Side-chain replacements in a nanobody modelled against a Bacillota PqqD family protein

The nanobody covered a surface of this PqqD family protein formed by a helix, a short strand and the adjoining loops.

Target sequence: MRLIEDHILRRVHGNVVLVPLSDNETDFKGMIVLNHSGEFVCRMLQQDTNRERLIEGLALEYEMKPEQVAADLDAFLSELDACHILIR

Starting nanobody: QVQLVESGGGLVQAGGSLRLSCAASGRTSSINRMGWFRQAPGKEREFVAAISWRLGIMYYADSVKGRFTISRDNAKNTVYLQMNSLKPEDTAVYYCAALLDKDRPPWSLEYDYWGQGTQVTVSS

Predicted structure:
Amino acid sequence: MRLIEDHILRRVHGNVVLVPLSDNETDFKGMIVLNHSGEFVCRMLQQDTNRERLIEGLALEYEMKPEQVAADLDAFLSELDACHILIR
Amino acid sequence: QVQLVESGGGLVQAGGSLRLSCAASGRTSSINRMGWFRQAPGKEREFVAAISWRLGIMYYADSVKGRFTISRDNAKNTVYLQMNSLKPEDTAVYYCAALLDKDRPPWSLEYDYWGQGTQVTVSS
Repeated sequence: MRLIEDHILRRVHGNVVLVPLSDNETDFKGMIVLNHSGEFVCRMLQQDTNRERLIEGLALEYEMKPEQVAADLDAFLSELDACHILIR
Repeated sequence: QVQLVESGGGLVQAGGSLRLSCAASGRTSSINRMGWFRQAPGKEREFVAAISWRLGIMYYADSVKGRFTISRDNAKNTVYLQMNSLKPEDTAVYYCAALLDKDRPPWSLEYDYWGQGTQVTVSS
């Protein structure tokens, strides 16, 4: 799974945002503001990866057990799916 | 059963600021996302901003990015919309909406609960 290539990560005043590359598209043209864990996941999703690697990465980065991060990760991936920016 | 009450609307000159509040009550533990929408006379209701409960992800319509900021108060089940650099085009009734555990885009009108709205009027 990975992010579609027409959205980029951009840092704005301490926050990271996902913005579409095309300013003229007909669908949602807004921006998504990420927190630190959302940024971490989205940077991993710039390359093809999987749920297991994402959980392991989050657990190591934030010194948490895999089961503590799994539900929040699944909810985040579902939000990216609903936005049509996640390739499974 | 979730109830939403908006407040903070009013009349403001162009370039001014307003802060809207939306207090959620009832079974608020089921809320996954809250959003702000607006409707000008004779126009369709349109997305403004949303905030996701679990990860604190924020979404902004292109027309308000850089001017509006959504935030929440975890202790009070309250969501805020700070509106800066207001323009006459921002004149509308602003609605708070709550989405429970559903898979919908933040800009979709398919939210489960809606407030009654608060009027924002920006004079030139």

Residues were numbered sequentially along each chain, without an antibody numbering scheme. All structures and outcomes were computed, and none was confirmed by experiment.

In the starting model, the binder's CDR2 and neighbouring framework ran along target strand residues Met31 and Val33 and reached Phe76 on the helix. Both CDR1 and CDR2 met target Glu79, while CDR3 lay against Phe28 and Cys83. Each mutant was compared with the parent, the leading design at that point. Replacements always refer to the binder.

1. Met58Leu in CDR2 with Trp107Asp in CDR3 was predicted to improve binding. Leu58 preserved methionine's backbone hydrogen bond and nonpolar contact with target Val33. The smaller Asp107 still touched target Phe28 but gave up Cys83. Elsewhere, binder Pro106 gained Phe28, Leu55 exchanged Asp72 for Ala75, and Ser52 lost its hydrogen bond to Glu79. Neither replacement could be credited alone, and both were carried forward.

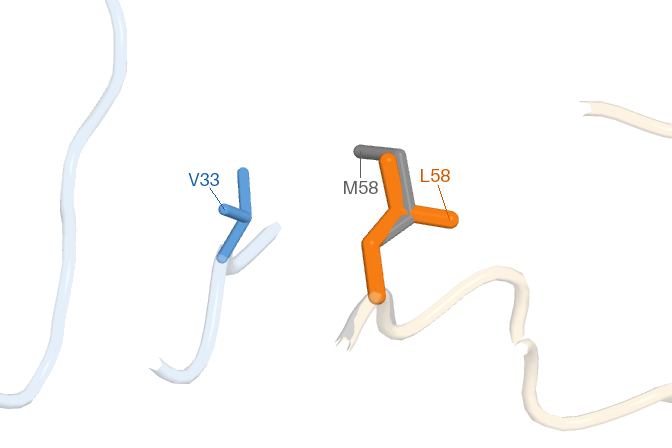
Met58Leu beside target Val33, with the old side chain gray, the new one orange and target residues blue, as in all close-ups. These views use one predicted model apiece and draw its polar contacts as dashes; the text goes by what most predictions agree on, which may be fewer bonds.

2. With Asn32His in CDR1 and Leu109Pro in CDR3, the modelled interaction became stronger. Asn32 had only grazed target Glu79, whereas histidine donated a hydrogen bond to it. Position 109 made no lasting target contact in either form. The new bond was a plausible cause, although proline might also have stiffened the loop. This mutant became the parent.

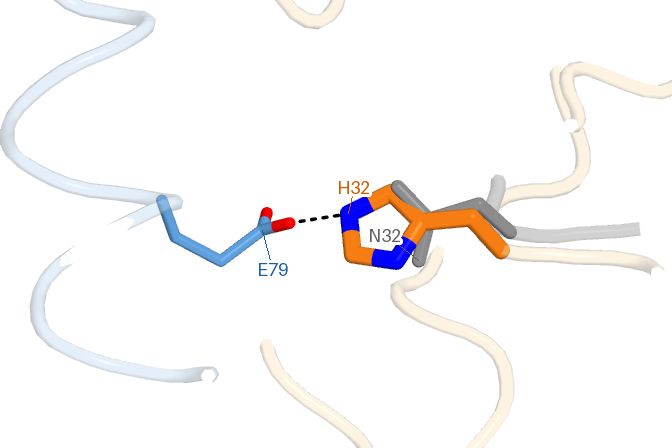
Asn32His beside target Glu79.

3. Ser52Thr in CDR2 left predicted binding essentially unchanged. Threonine, larger by a methyl group, rested against target Glu79, which serine had scarcely reached, and binder Tyr59 gained a contact with Cys83. The extra packing brought no evident benefit, and Ser52 was retained.

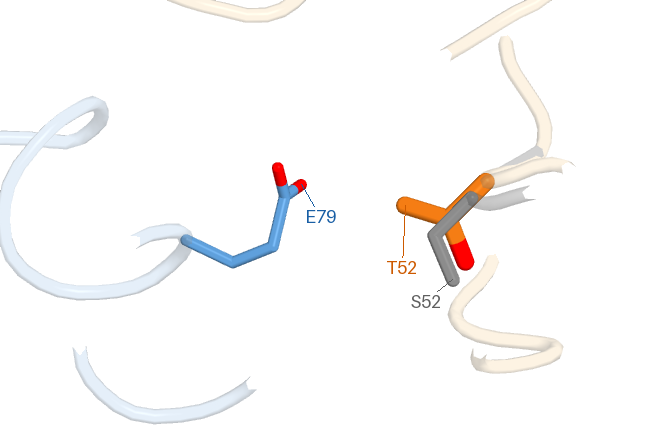
Ser52Thr beside target Glu79.

4. Pro105Phe in CDR3 gave a much poorer predicted binder. Proline had only brushed target Ala82, yet the mutant could not be placed reliably on the target. So slight a contact suggested that proline mattered for another reason, perhaps by shaping the loop that presented binder residues 106 and 107. The parent was kept.

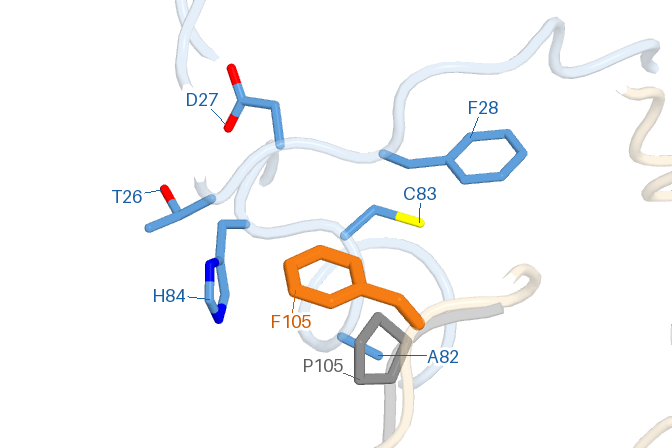
Pro105Phe with target Thr26, Asp27, Phe28, Ala82, Cys83 and His84.

5. Leu55Ile with Tyr59Lys, both in CDR2, was expected to hurt binding severely and was dropped. Leu55 had nestled against target Asp72, Ala75 and Phe76, with its backbone hydrogen-bonded to Asn35. Tyr59 had contacted Phe28 and Ile32 and hydrogen-bonded to Glu79. No dependable complex emerged. Isoleucine's branching near the backbone or the loss of the aromatic ring could have been responsible.

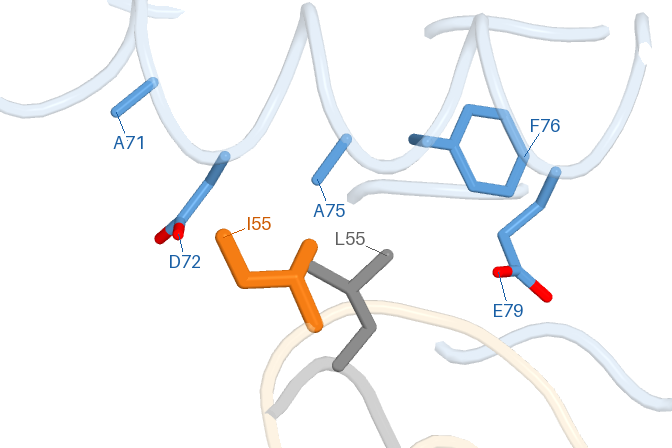
Leu55Ile, laid onto the parent's pose, with target Ala71, Asp72, Ala75, Phe76 and Glu79.

6. The CDR3 pair Pro105Asn and Asp107Glu made the modelled interaction much weaker and was discarded. Asn105 skimmed target Asp27 and Phe28 as well as Ala82, and Glu107 stayed against Phe28. Binder His32 gained packing on Glu79, and Asp103 gained a hydrogen bond to Ser78. These contacts did not explain the decline, although losing proline's backbone restraint was again a possibility.

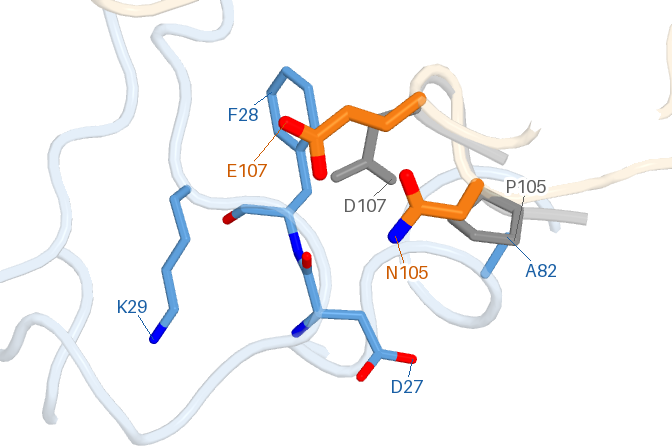
Pro105Asn and Asp107Glu with target Asp27, Phe28, Lys29 and Ala82.

7. Arg33Pro in CDR1 with Pro106Arg in CDR3 was predicted to impair binding greatly. In the parent, Arg33 formed a salt bridge with target Glu79, and Pro106 lay against Phe28 and Cys83. The mutant's position on the target was uncertain. Proline might have distorted CDR1, or a long, charged arginine might have suited the nonpolar patch poorly. Neither was retained.

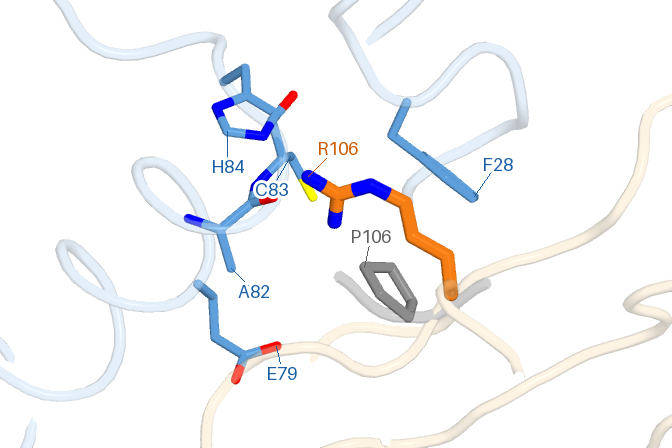
Pro106Arg, laid onto the parent's pose, with target Phe28, Glu79, Ala82, Cys83 and His84.

8. Tyr59Leu in CDR2 with Pro105Leu in CDR3 produced a far poorer predicted binder, and the parent stood. Leucine could offer neither tyrosine's hydrogen bond to target Glu79 nor its flat ring against Phe28 and Ile32. No reliable binding mode was found, but the loss of Pro105, near target Ala82, might have been sufficient by itself.

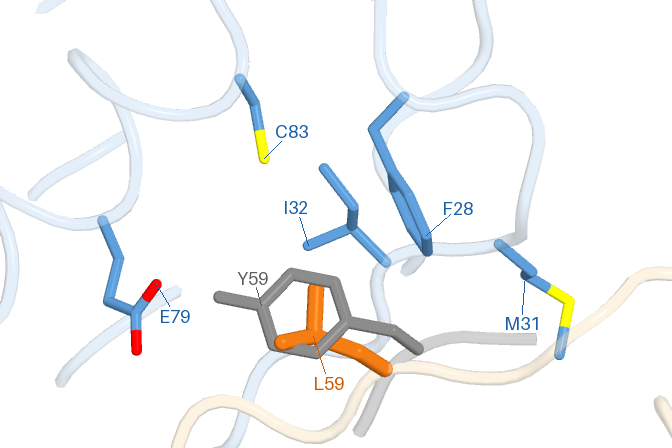
Tyr59Leu with target Phe28, Met31, Ile32, Glu79 and Cys83.

9. Arg33Asn in CDR1 with Ile57Glu in CDR2 was expected to hurt considerably and was set aside. Neutral asparagine could not form arginine's salt bridge with target Glu79. Glutamate put a charge where Ile57 had lain against nonpolar Leu34 and Phe76, close to the acidic Glu79. That mismatch was a plausible cause, but the model gave no trustworthy arrangement to inspect.

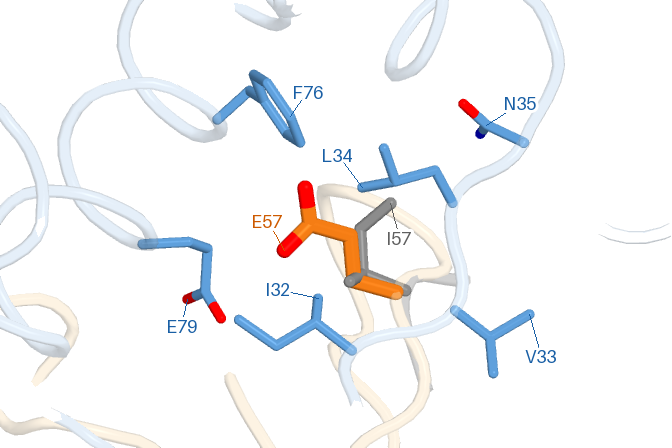
Ile57Glu, laid onto the parent's pose, with target Ile32, Val33, Leu34, Asn35, Phe76 and Glu79.

10. Arg33Tyr in CDR1 was predicted to improve binding. Tyrosine packed against target Glu79 in place of the salt bridge. Around the same glutamate, binder Ser52 regained its hydrogen bond, Leu55 made contact, and His32 switched from hydrogen bonding to packing. A positive charge at position 33 was thus dispensable, and a large ring that helped enclose Glu79 apparently served better. This mutant became the parent.

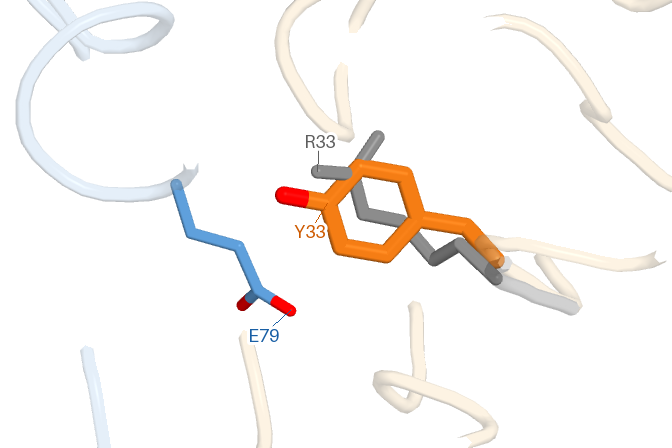
Arg33Tyr beside target Glu79.

11. With Ile57Phe in CDR2 and Arg104Gln in CDR3, the modelled interaction weakened sharply. The binder adopted a different pose, in which Phe57 kept target Phe76 but exchanged Leu34 for Ser37, Gly38, Val41 and Asp72. Gln104 lost arginine's marginal contact with Ala82. The ring may have been too bulky for isoleucine's place, although its effect was not isolated. The parent was unchanged.

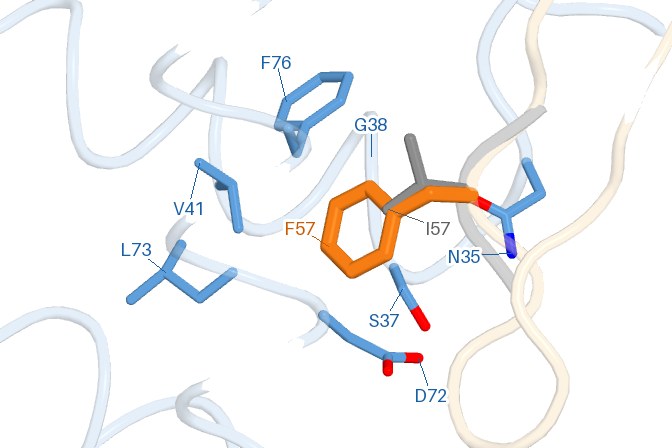
Ile57Phe, with the parent laid onto the new pose, among target Asn35, Ser37, Gly38, Val41, Asp72, Leu73 and Phe76.

12. Ile57Ser with Tyr59Phe, both in CDR2, was a much poorer predicted binder and was not pursued. Ser57 hydrogen-bonded to target Glu79 but gave up the packing on Leu34 and Phe76. Phe59 remained against Phe28 and Ile32 but lacked the hydroxyl that had bonded to Glu79. Binder Arg54 also left Ala71. Serine's new bond apparently could not offset these losses.

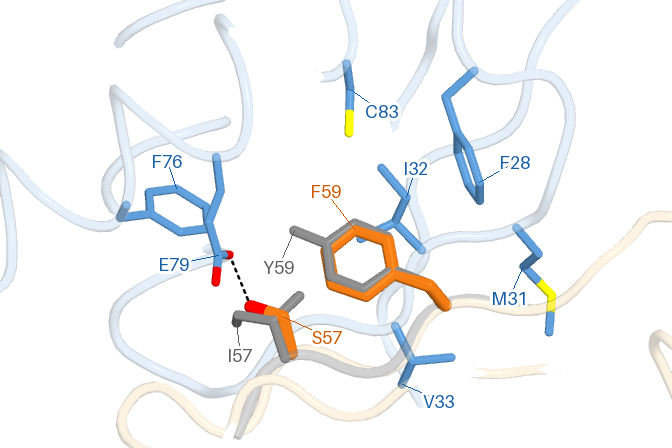
Ile57Ser and Tyr59Phe with target Phe28, Met31, Ile32, Val33, Phe76, Glu79 and Cys83.

13. Leu58Glu in CDR2 was expected to hurt binding. Glutamate kept both the backbone hydrogen bond and the packing with target Val33, so no lost contact accounted for the result. A carboxylate was probably less comfortable than leucine beside the nonpolar valine. Leu58 stayed.

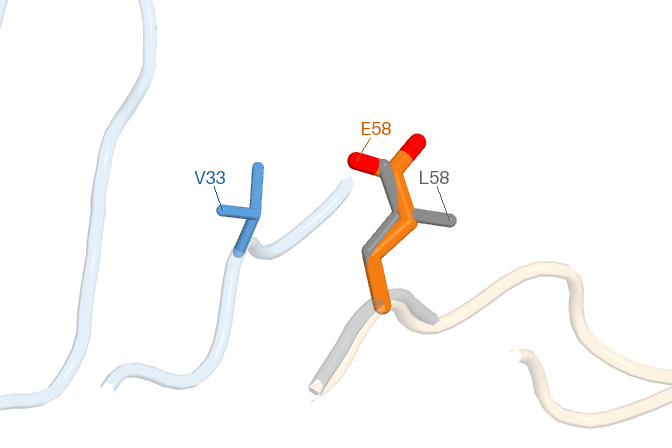
Leu58Glu beside target Val33.

14. Arg104Lys with Asp107Pro, both in CDR3, was predicted to impair binding severely. Arg104 had been at the fringe of target Ala82, and Asp107 had rested on Phe28. The mutant could not be positioned with confidence. Lysine preserved the charge, so a proline-induced change in loop shape seemed the likelier cause, though this was not tested separately. Both were dropped.

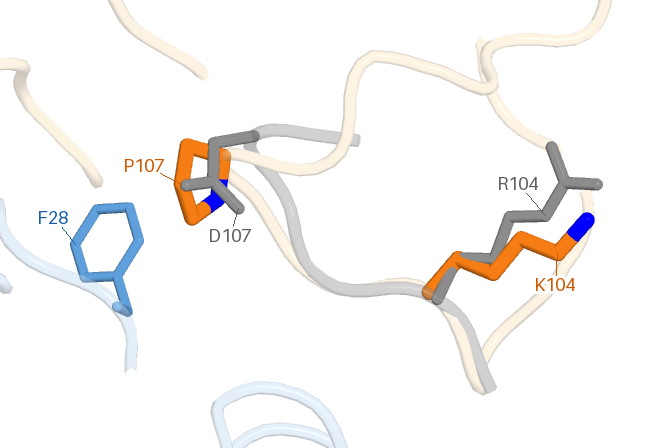
Arg104Lys and Asp107Pro, laid onto the parent's pose, with target Phe28.

15. Arg54Lys in CDR2 with Pro105Tyr in CDR3 left the modelled interaction far weaker, and neither was kept. Arg54 had contacted target Ala71 and formed a salt bridge with Asp72, while Pro105 lightly touched Ala82 and Cys83. No well-defined complex was obtained. Lysine could in principle still pair with aspartate, so suspicion fell mainly on the loss of proline.

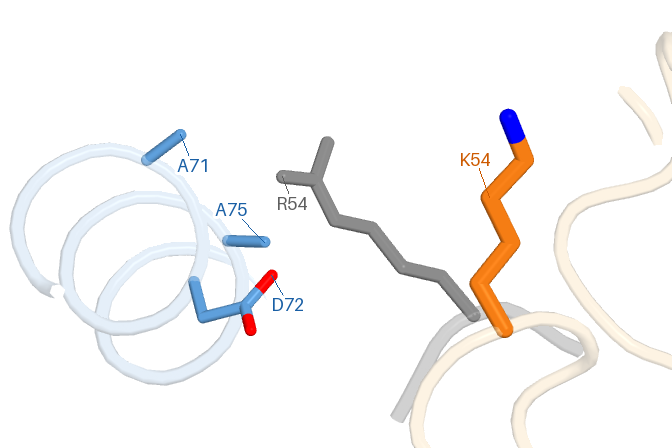
Arg54Lys, laid onto the parent's pose, with target Ala71, Asp72 and Ala75.

16. Arg54Asn in CDR2 with Asp107Phe in CDR3 gave a poorer predicted binder. The short, neutral Asn54 lost both target Ala71 and the salt bridge with Asp72. Phe107 kept Phe28 and added Cys83, and binder His32 regained its hydrogen bond to Glu79. However, Ile57 left Leu34 and Pro106 left Phe28. The losses seemingly outweighed the gains, and the parent was retained.

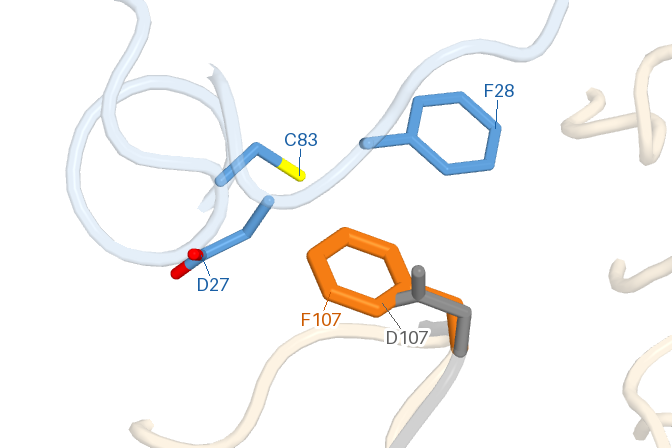
Asp107Phe with target Asp27, Phe28 and Cys83.

17. His32Asp in CDR1 was expected to hurt binding greatly and was rejected. Histidine had lain against target Glu79, and the mutant had no reliable placement. Repulsion between neighbouring carboxylates was the simplest explanation, consistent with neutral asparagine and histidine both being accommodated here.

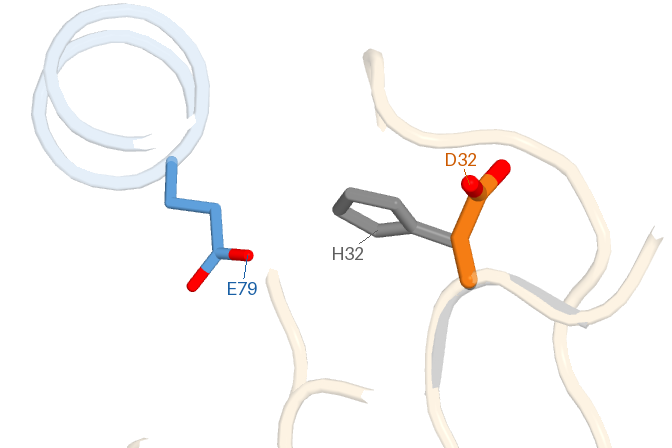
His32Asp, laid onto the parent's pose, with target Glu79.

The best design overall was mutant 10, which carried Asn32His, Arg33Tyr, Met58Leu, Trp107Asp and Leu109Pro. It was a far better predicted binder than the starting nanobody, and its interface was modelled with confidence.

Final nanobody: QVQLVESGGGLVQAGGSLRLSCAASGRTSSIHYMGWFRQAPGKEREFVAAISWRLGILYYADSVKGRFTISRDNAKNTVYLQMNSLKPEDTAVYYCAALLDKDRPPDSPEYDYWGQGTQVTVSS

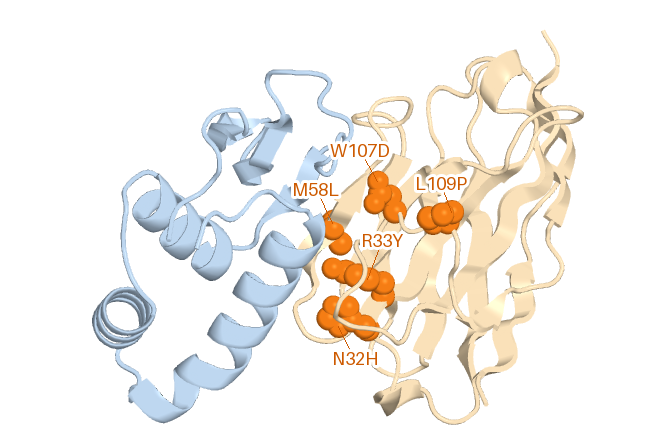
The whole final complex, with the target pale blue, the binder pale orange and side chains that differ from the start as orange spheres.

Taken together, the predictions favored enclosing target Glu79 with neutral binder residues: rings at His32 and Tyr33, and hydrogen-bonding hydroxyls at Ser52 and Tyr59. Along the target strand, they favored backbone pairing through Leu58 and Tyr60, with a nonpolar side chain at 58. Aliphatic Leu55 and Ile57 covered target Phe76, and Arg54 paired with Asp72, although these positions and Tyr59 were varied only alongside others. Target Phe28 was met by binder Phe47, Tyr59, Pro106 and Asp107, with no apparent need for a large ring at 107. The predictions argued against acidic residues at 32 or 58, against polar or bulkier residues at 57 (tested only in pairs), and against replacing Pro105, which seemed important despite hardly touching the target.